Side-chain edits to a minibinder against a phage tail tube protein

The starting design is a 65-residue minibinder that lays its third and fourth helices across the strands and neighboring loops of a phage tail tube protein from Fibrobacteraceae. None of these binders has been made or tested, so all structures and binding effects are predictions.

Target sequence: MSHFATYDHTKVNISINGIAITDFNGDVTIEKQGDDFEVTEGSNGSVERYRMVRKLYTVTLPMMQTSPQINAIEALRVADENTGAGPYPFAITDLNGAYVLMGKGWIKNMGTATKGRAGTARTITLDVKAEIAFEGA

Starting binder sequence: SLIERLAGMNAEELLRWVKEQGLSKSEASSILLRVYMLAFNEGDEEGQQNVMKVMLQMVEEARRQ

Computed backbone of the complex, before any changes:
């Protein structure tokens, strides 16, 4: 089961490797991967529940197709692929102050360039290993 | 530079500095991320943790308001 949050892009600060990302065409989404708890049965028939620390998140950035920031992100992906330069520092903060996720991430998917369709976002996906996350919103 | 001075602060000092400046939450976050990046680039794990503590405290305070 995944925890899913969607944020109005005008209300968040997003940084990848120190580069501010601002050219959104849609809402930013954050999805925690995996369950928070696992259950283990002991050999004596007892049942124990262990809290699983799940730090991996999928972040989706719906960007304007024409944004030069896409080129900057692609350069990070290429550098990681070629030299293992990632994972990169990643941060997202809610401008209302209700959410923070900071950690290290890598570009999973640059999405599909789309031409001739109005309003279509280029959806870039990252996996982020969080060092802190406050998911109360 | 300012960012280097801030990177030398512990979490309590950094939080106090941010609050004393009267910055918007957006301005504070931008500065704190620059401090974080400096600490990251220098391999300063304590500096990274100090920034993360301040960011978490700011979020917790904002949710209470």
């Amino acid at each position: 089961m995944s925890h899913f949050a969607t944020y109005d892009h005008t209300k968040v600060n997003i940084s990848i490797n120190g580069i501010a990302i601002t050219d959104f065409n849609g809402d930013v989404t954050i999805e925690k991967q995996g369950d928070d708890f696992e259950v283990t049965e002991g050999s004596n028939g007892s049942v124990e529940r262990y809290r699983m620390v799940r730090k991996l998140y999928t972040v989706t950035l719906p960007m304007m197709q024409t944004s030069p920031q896409i080129n900057a992100i692609e350069a990070l992906r290429v550098a990681d692929e070629n030299t293992g330069a990632g994972p990169y520092p990643f941060a997202i903060t809610d401008l209302n102050g209700a959410y923070v996720l900071m950690g290290k991430g890598w570009i999973k998917n640059m999405g599909t360039a789309t031409k001739g369709r109005a309003g279509t976002a280029r959806t870039i996906t990252l996996d982020v290993k969080a060092e802190i996350a406050f998911e109360g919103a | 530079s300012l960012i280097e001075r801030l990177a030398g602060m512990n979490a309590e000092e950094l939080l106090r500095w941010v609050k004393e400046q009267g910055l918007s939450k957006s301005e504070a976050s931008s500065i704190l991320l620059r401090v974080y990046m400096l600490a990251f680039n220098e391999g300063d794990e304590e500096g990274q943790q100090n920034v993360m503590k301040v960011m978490l405290q700011m979020v917790e305070e904002a949710r209470r308001q």

On binder helix 3, L33 rests on target A91, M37 and F40 flank target P89, and Y36 lies against target M102 while hydrogen bonding to target K104 and E131. On helix 4, M52 and M55 also meet target M102, and L56, V59, E60 and R63 gather around target F134. Each mutant is compared with the baseline, the best design so far, which at first is this one.

If L33Q is applied to the binder, predicted binding goes up sharply. Leucine offers only a nonpolar contact with target A91. Glutamine keeps it and adds hydrogen bonds to target S15, T93 and the backbone of N13. Its amide can both donate and accept hydrogen bonds, which probably suits this hydroxyl-bearing patch. Nearby, binder S26 gains a bond to target N13, and binder Y36 trades its bond to target K104 for one to the G103 backbone. L33Q joins the baseline.

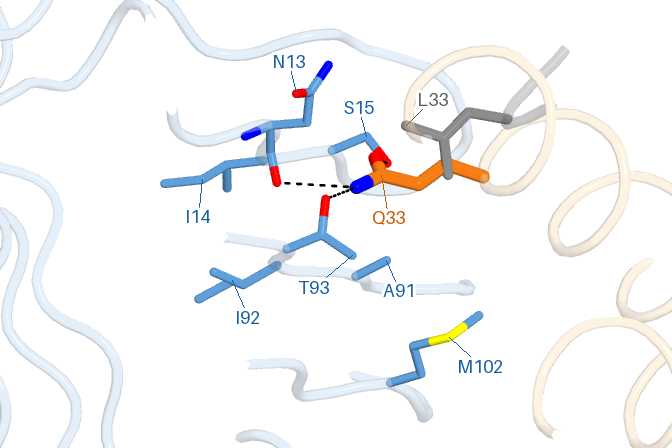
L33Q, with the old side chain gray, the new one orange, and target residues including N13, S15, A91 and T93 blue. In every panel, a dashed line is a polar contact in that particular model; the text follows the consensus of the predictions, so the two can differ.

For Q33V+Q49Y, the model expects binding to fall steeply. Binder Q49 has no stable target contact, whereas Q33 bonds to target N13, S15 and T93, which a valine side chain cannot do. That loss is a plausible cause, but the mutant cannot be placed reliably and the two edits are not separated. The baseline stands.

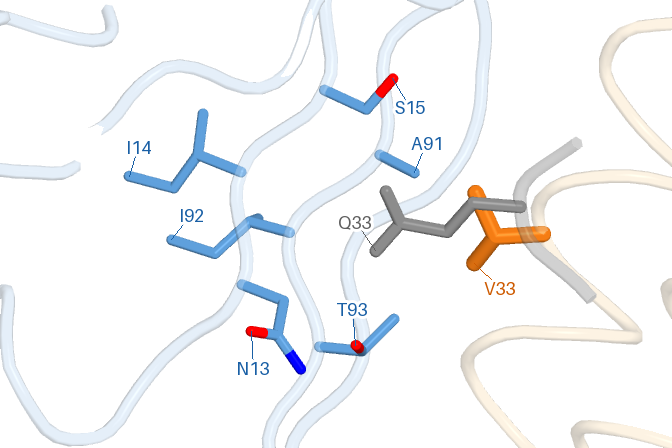
Q33V beside target N13, S15, A91 and T93.

Scoring Q49K+M55G suggests much poorer binding to the target. Binder M55 covers target T93, V100 and M102, while Q49 has no steady partner. Glycine removes that cover and tends to destabilize helices. With no dependable structure for the mutant complex, however, a role for the lysine cannot be excluded. Neither edit is kept.

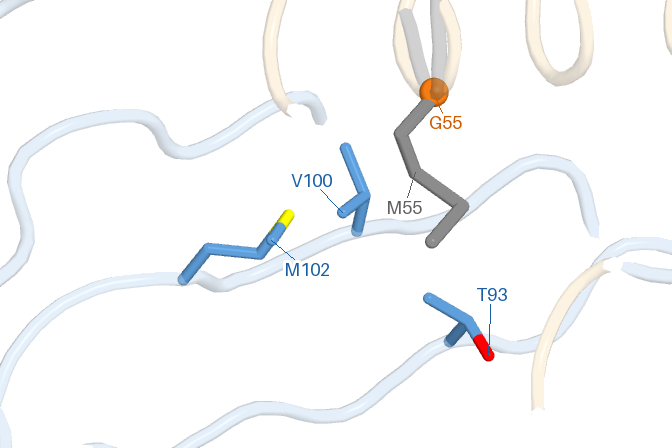
M55G, laid onto the earlier design's pose, with target T93, V100 and M102.

If the binder undergoes F40G, its complex with the target is predicted to form far less readily. The phenylalanine ring lies against target Y88, P89 and K104, and without it the model finds no convincing placement. Lost packing and a more flexible helix could both contribute. F40 stays.

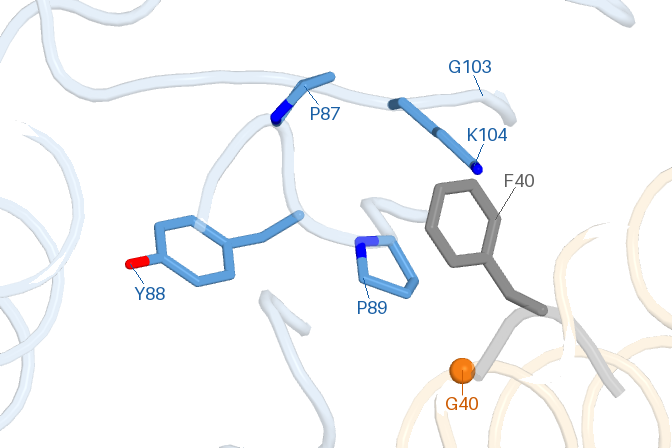
F40G beside target Y88, P89 and K104.

With S29H applied, computed binding goes far down. Serine donates or accepts a hydrogen bond with target T93, and the much larger histidine ring may not fit in its place. The mutant's position on the target is too uncertain to confirm this, and the edit is dropped.

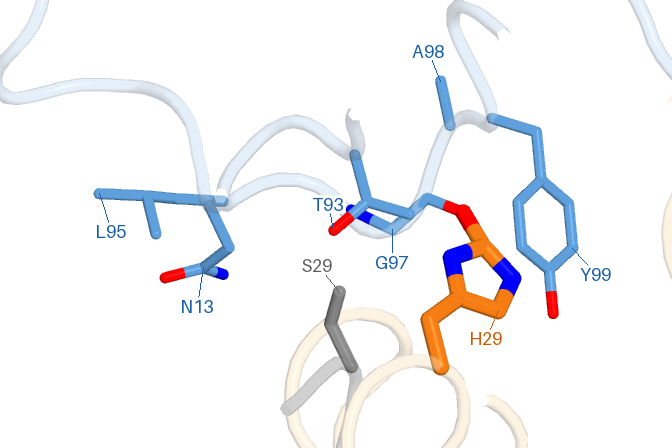
S29H among target N13, T93, L95 and A98.

For S29N, the model expects a large fall in binding. Asparagine is smaller than histidine and hydrogen bonds readily, yet it too leaves the binder without a clear pose. Together these mutants suggest that polarity is not enough, and that the approach to target T93 depends on serine's small size and bonding geometry. S29 remains.

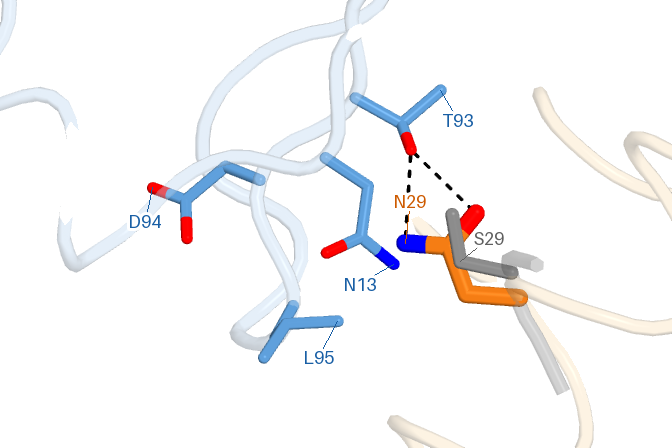
S29N near target N13, T93, D94 and L95.

Scoring M37A suggests better binding. Methionine stretches across target N17, G18 and P89, whereas alanine touches only P89. Meanwhile binder Q33 gains a hydrogen bond to the backbone of target S15, and binder N41 settles against target P89. Removing bulk may let the helix sit more snugly, so that its neighbors more than repay the lost contacts. The baseline becomes L33Q+M37A.

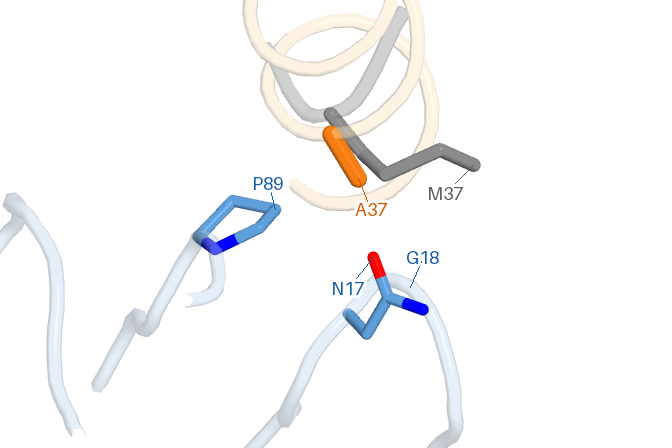
M37A beside target N17, G18 and P89.

If the binder undergoes Q33A+F40Q, the complex is expected to form much less readily. Alanine cannot make the glutamine's bonds to target N13, S15 and T93, and the second edit takes the aromatic ring away from target Y88, P89 and K104. No trustworthy pose emerges, and the loss cannot be divided between the edits. Both are discarded.

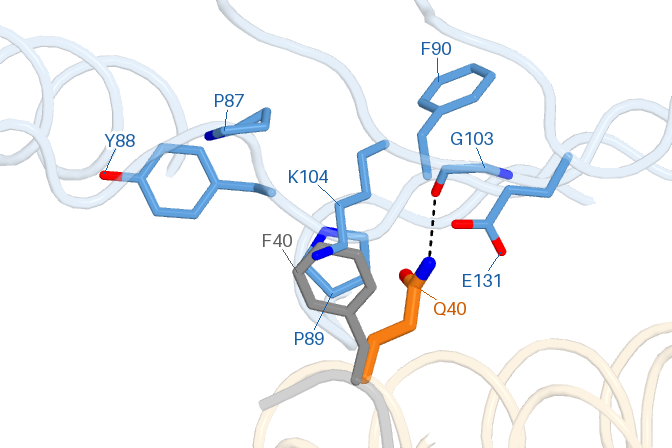
F40Q with target Y88, P89, K104 and their neighbors.

Applying M58L+V59A makes predicted binding go up. Methionine at binder position 58 only grazes target L95, while leucine packs against it. Alanine at 59 gives up valine's contact with target V100 but keeps A98 and F134. Binder K25 and S29 gain contacts with target N96 and L95, respectively, although binder S26 loses a backbone hydrogen bond to target N13. The pair may seat the binder better against this target loop, but neither edit can be credited alone. Both join the baseline.

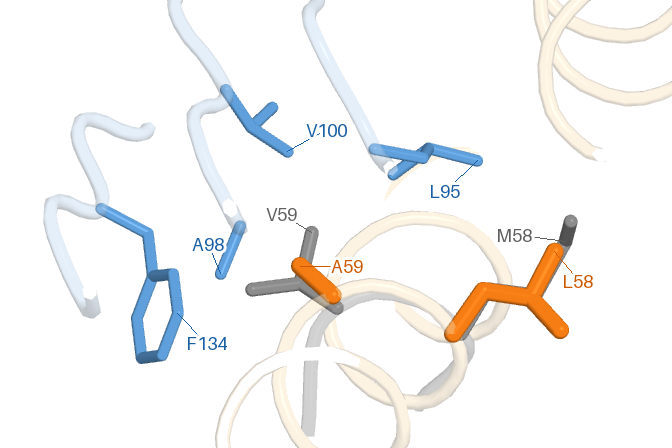
M58L+V59A with target L95, A98, V100 and F134.

For R34Q, the model expects binding to hold. Arginine and glutamine each just brush target G18, so the charge at this edge seems to matter little. An added contact between binder S29 and target N13 brings no clear benefit, and the baseline keeps R34.

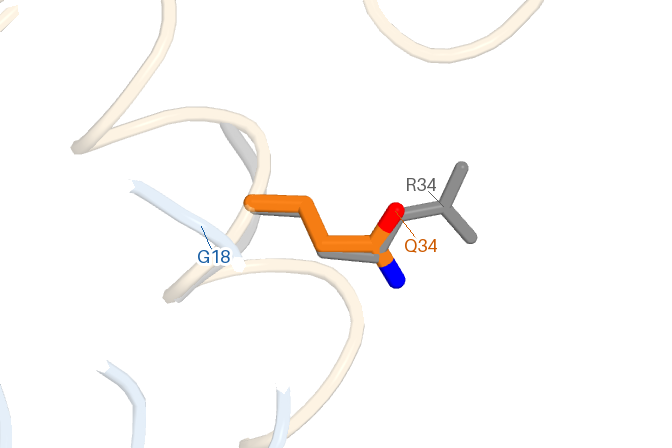
R34Q next to target G18.

Scoring Q33S+L56V suggests far poorer binding. Serine scarcely reaches target S15 and A91 and makes none of glutamine's hydrogen bonds, apparently being too short. Valine keeps leucine's contact with target F134 but loses I132. Binder K25 and M55 also slip off target N96 and L95. Either shortening could contribute, and neither is carried forward.

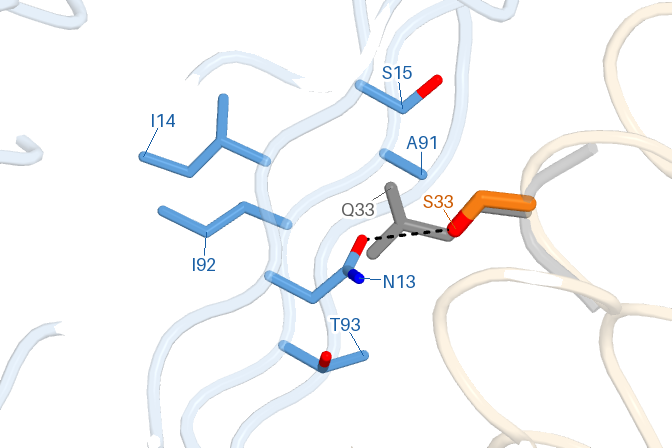
Q33S facing target N13, S15, A91 and T93.

If the binder undergoes Y36R, the modelled complex forms about as readily. Like tyrosine, arginine lies along target P89, M102 and G103 and bonds to the G103 backbone. It adds a bond to the target F90 backbone and a salt bridge to E131. However, it also brings positive charge close to target K104, and binder A37 and N41 lose touch with target P89. These gains and costs may cancel. The baseline keeps Y36.

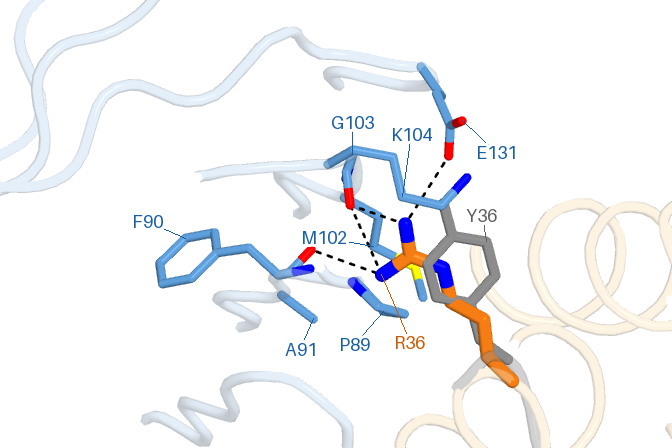
Y36R among target P89, F90, M102, G103, K104 and E131.

If E4R+M52H is applied, predicted binding stays flat. Binder position 4, on helix 1, has no lasting target contact with either side chain. Histidine at 52 meets target M102, E131 and I132, just as methionine does, suggesting that a ring can fill the same space. The pair is not adopted.

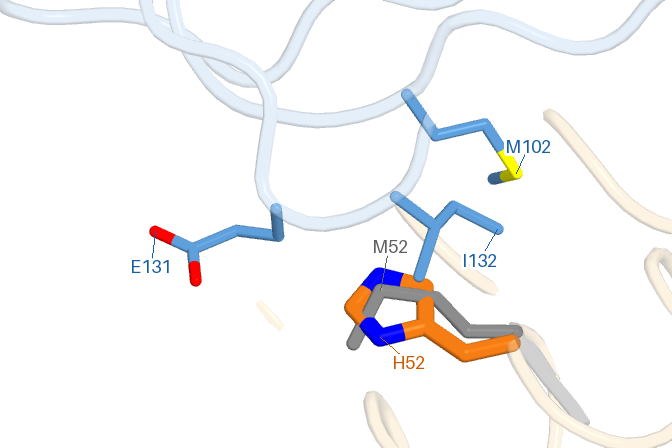
M52H against target M102, E131 and I132.

For Y36T, the model expects binding to fall a long way. Threonine still touches target M102 but loses P89, G103 and the backbone hydrogen bond. Binder Q33 and A37 also lose packing on target N13 and P89. Since arginine is tolerated here, the need appears to be for reach and a hydrogen bond donor more than for an aromatic ring. The edit is dropped.

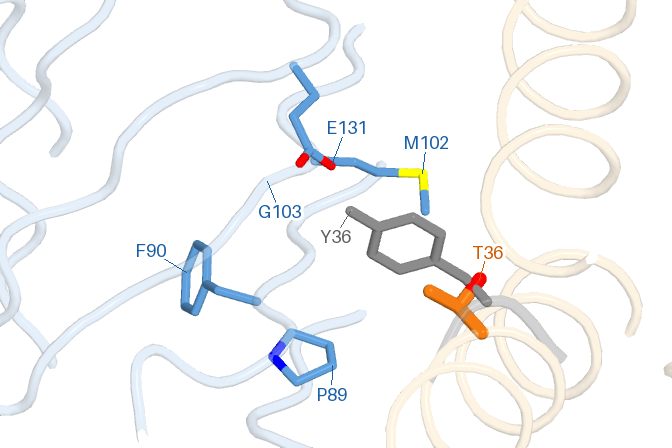
Y36T near target P89, M102 and G103.

Scoring R63A suggests essentially unchanged binding. In the baseline, arginine rests on target G136. Alanine touches target F134 instead, as does binder E60. The long charged side chain near the helix end seems dispensable, but removing it offers no gain, so R63 stays.

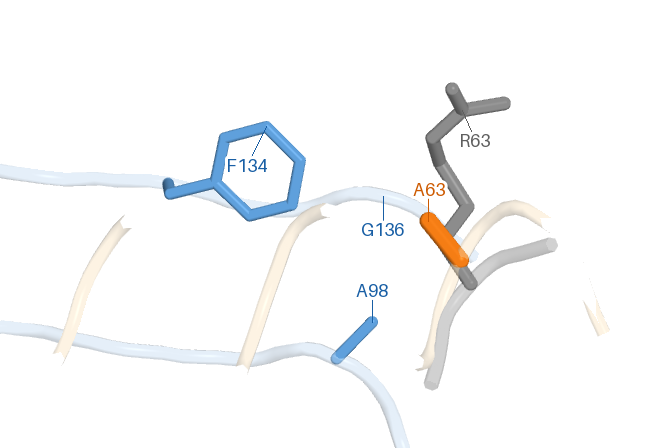
R63A with target A98, F134 and G136.

If the binder undergoes Q33I, its complex is predicted to form less readily. Isoleucine still sits against target S15 and A91, but its side chain cannot hydrogen bond to target N13, S15 or T93. As with the original leucine, nonpolar bulk appears to be an incomplete substitute for the amide. Q33 is retained.

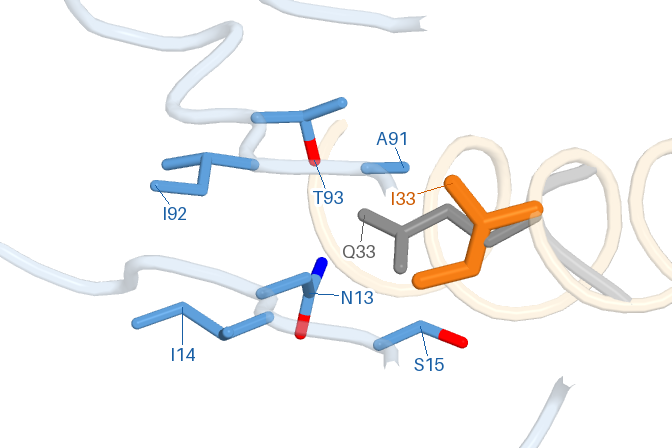
Q33I beside target N13, S15, A91 and T93.

Applying M52A sends computed binding sharply down. Alanine keeps contact with target I132 but no longer reaches M102 or E131, and binder Y36 loses its bond to the target G103 backbone. Histidine preserves these contacts, so position 52 probably needs enough bulk to cover the patch and perhaps to support the tyrosine. M52 stays.

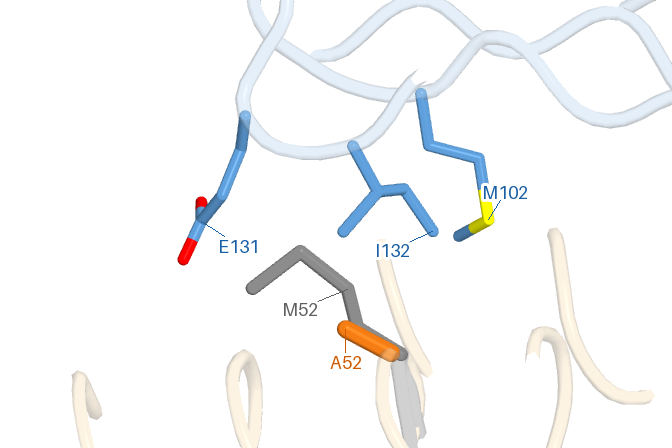
M52A facing target M102, E131 and I132.

For R63M, the model expects binding to hold steady. Methionine keeps arginine's contact with target G136 and adds F134, which binder E60 now touches too. With arginine, alanine and methionine faring alike, packing at this position seems to count for little. The baseline is unchanged.

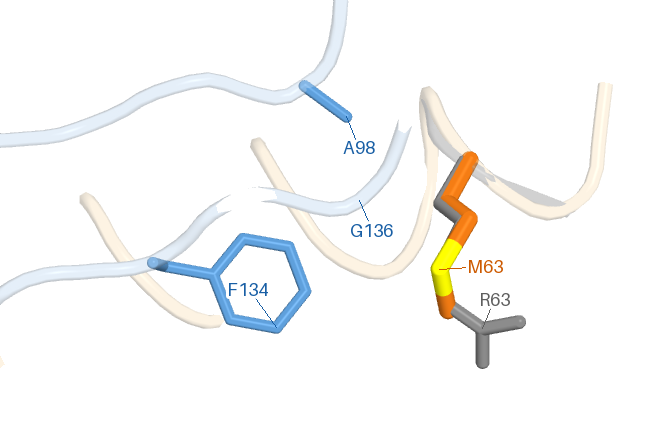
R63M near target A98, F134 and G136.

The best design in the series is L33Q+M37A+M58L+V59A. It is predicted to bind far better than the start, and its interface is modelled with confidence.

Final binder sequence: SLIERLAGMNAEELLRWVKEQGLSKSEASSILQRVYALAFNEGDEEGQQNVMKVMLQLAEEARRQ

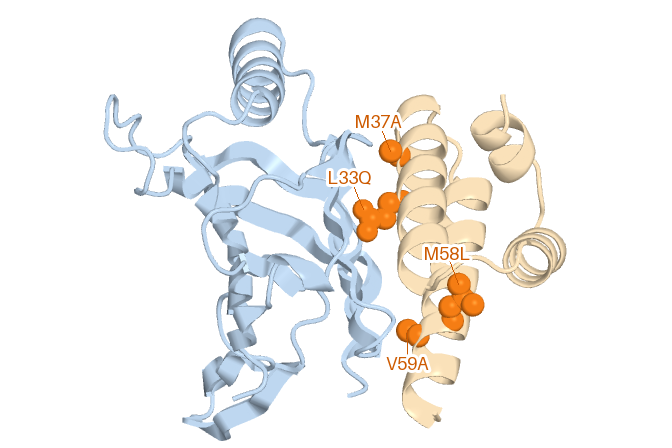
The whole final complex, with the target pale blue, the binder pale orange, and the side chains of L33Q+M37A+M58L+V59A as orange spheres.

Against this target, the predictions favor a polar anchor beside a broad, mostly nonpolar contact surface. On binder helix 3, position 33 does best with glutamine, whose amide reaches target N13, S15 and T93, and position 29 with a small serine. Position 36 calls for a long side chain, tyrosine or arginine, that can bond to the target G103 backbone. Around target P89, the favored arrangement is a small alanine at binder position 37 and a phenylalanine ring at 40.

On helix 4, the predictions favor a sizeable side chain at 52, over target M102, E131 and I132. Evidence from paired edits also supports keeping binder M55 and L56 on the nonpolar strand surface, and combining L58, against target L95, with A59. Binder positions 34 and 63 tolerate the edits tried but offer no gain. The changes to avoid are larger residues at 29, nonpolar or short ones at 33, and cutting back the side chains at 36, 40 or 52.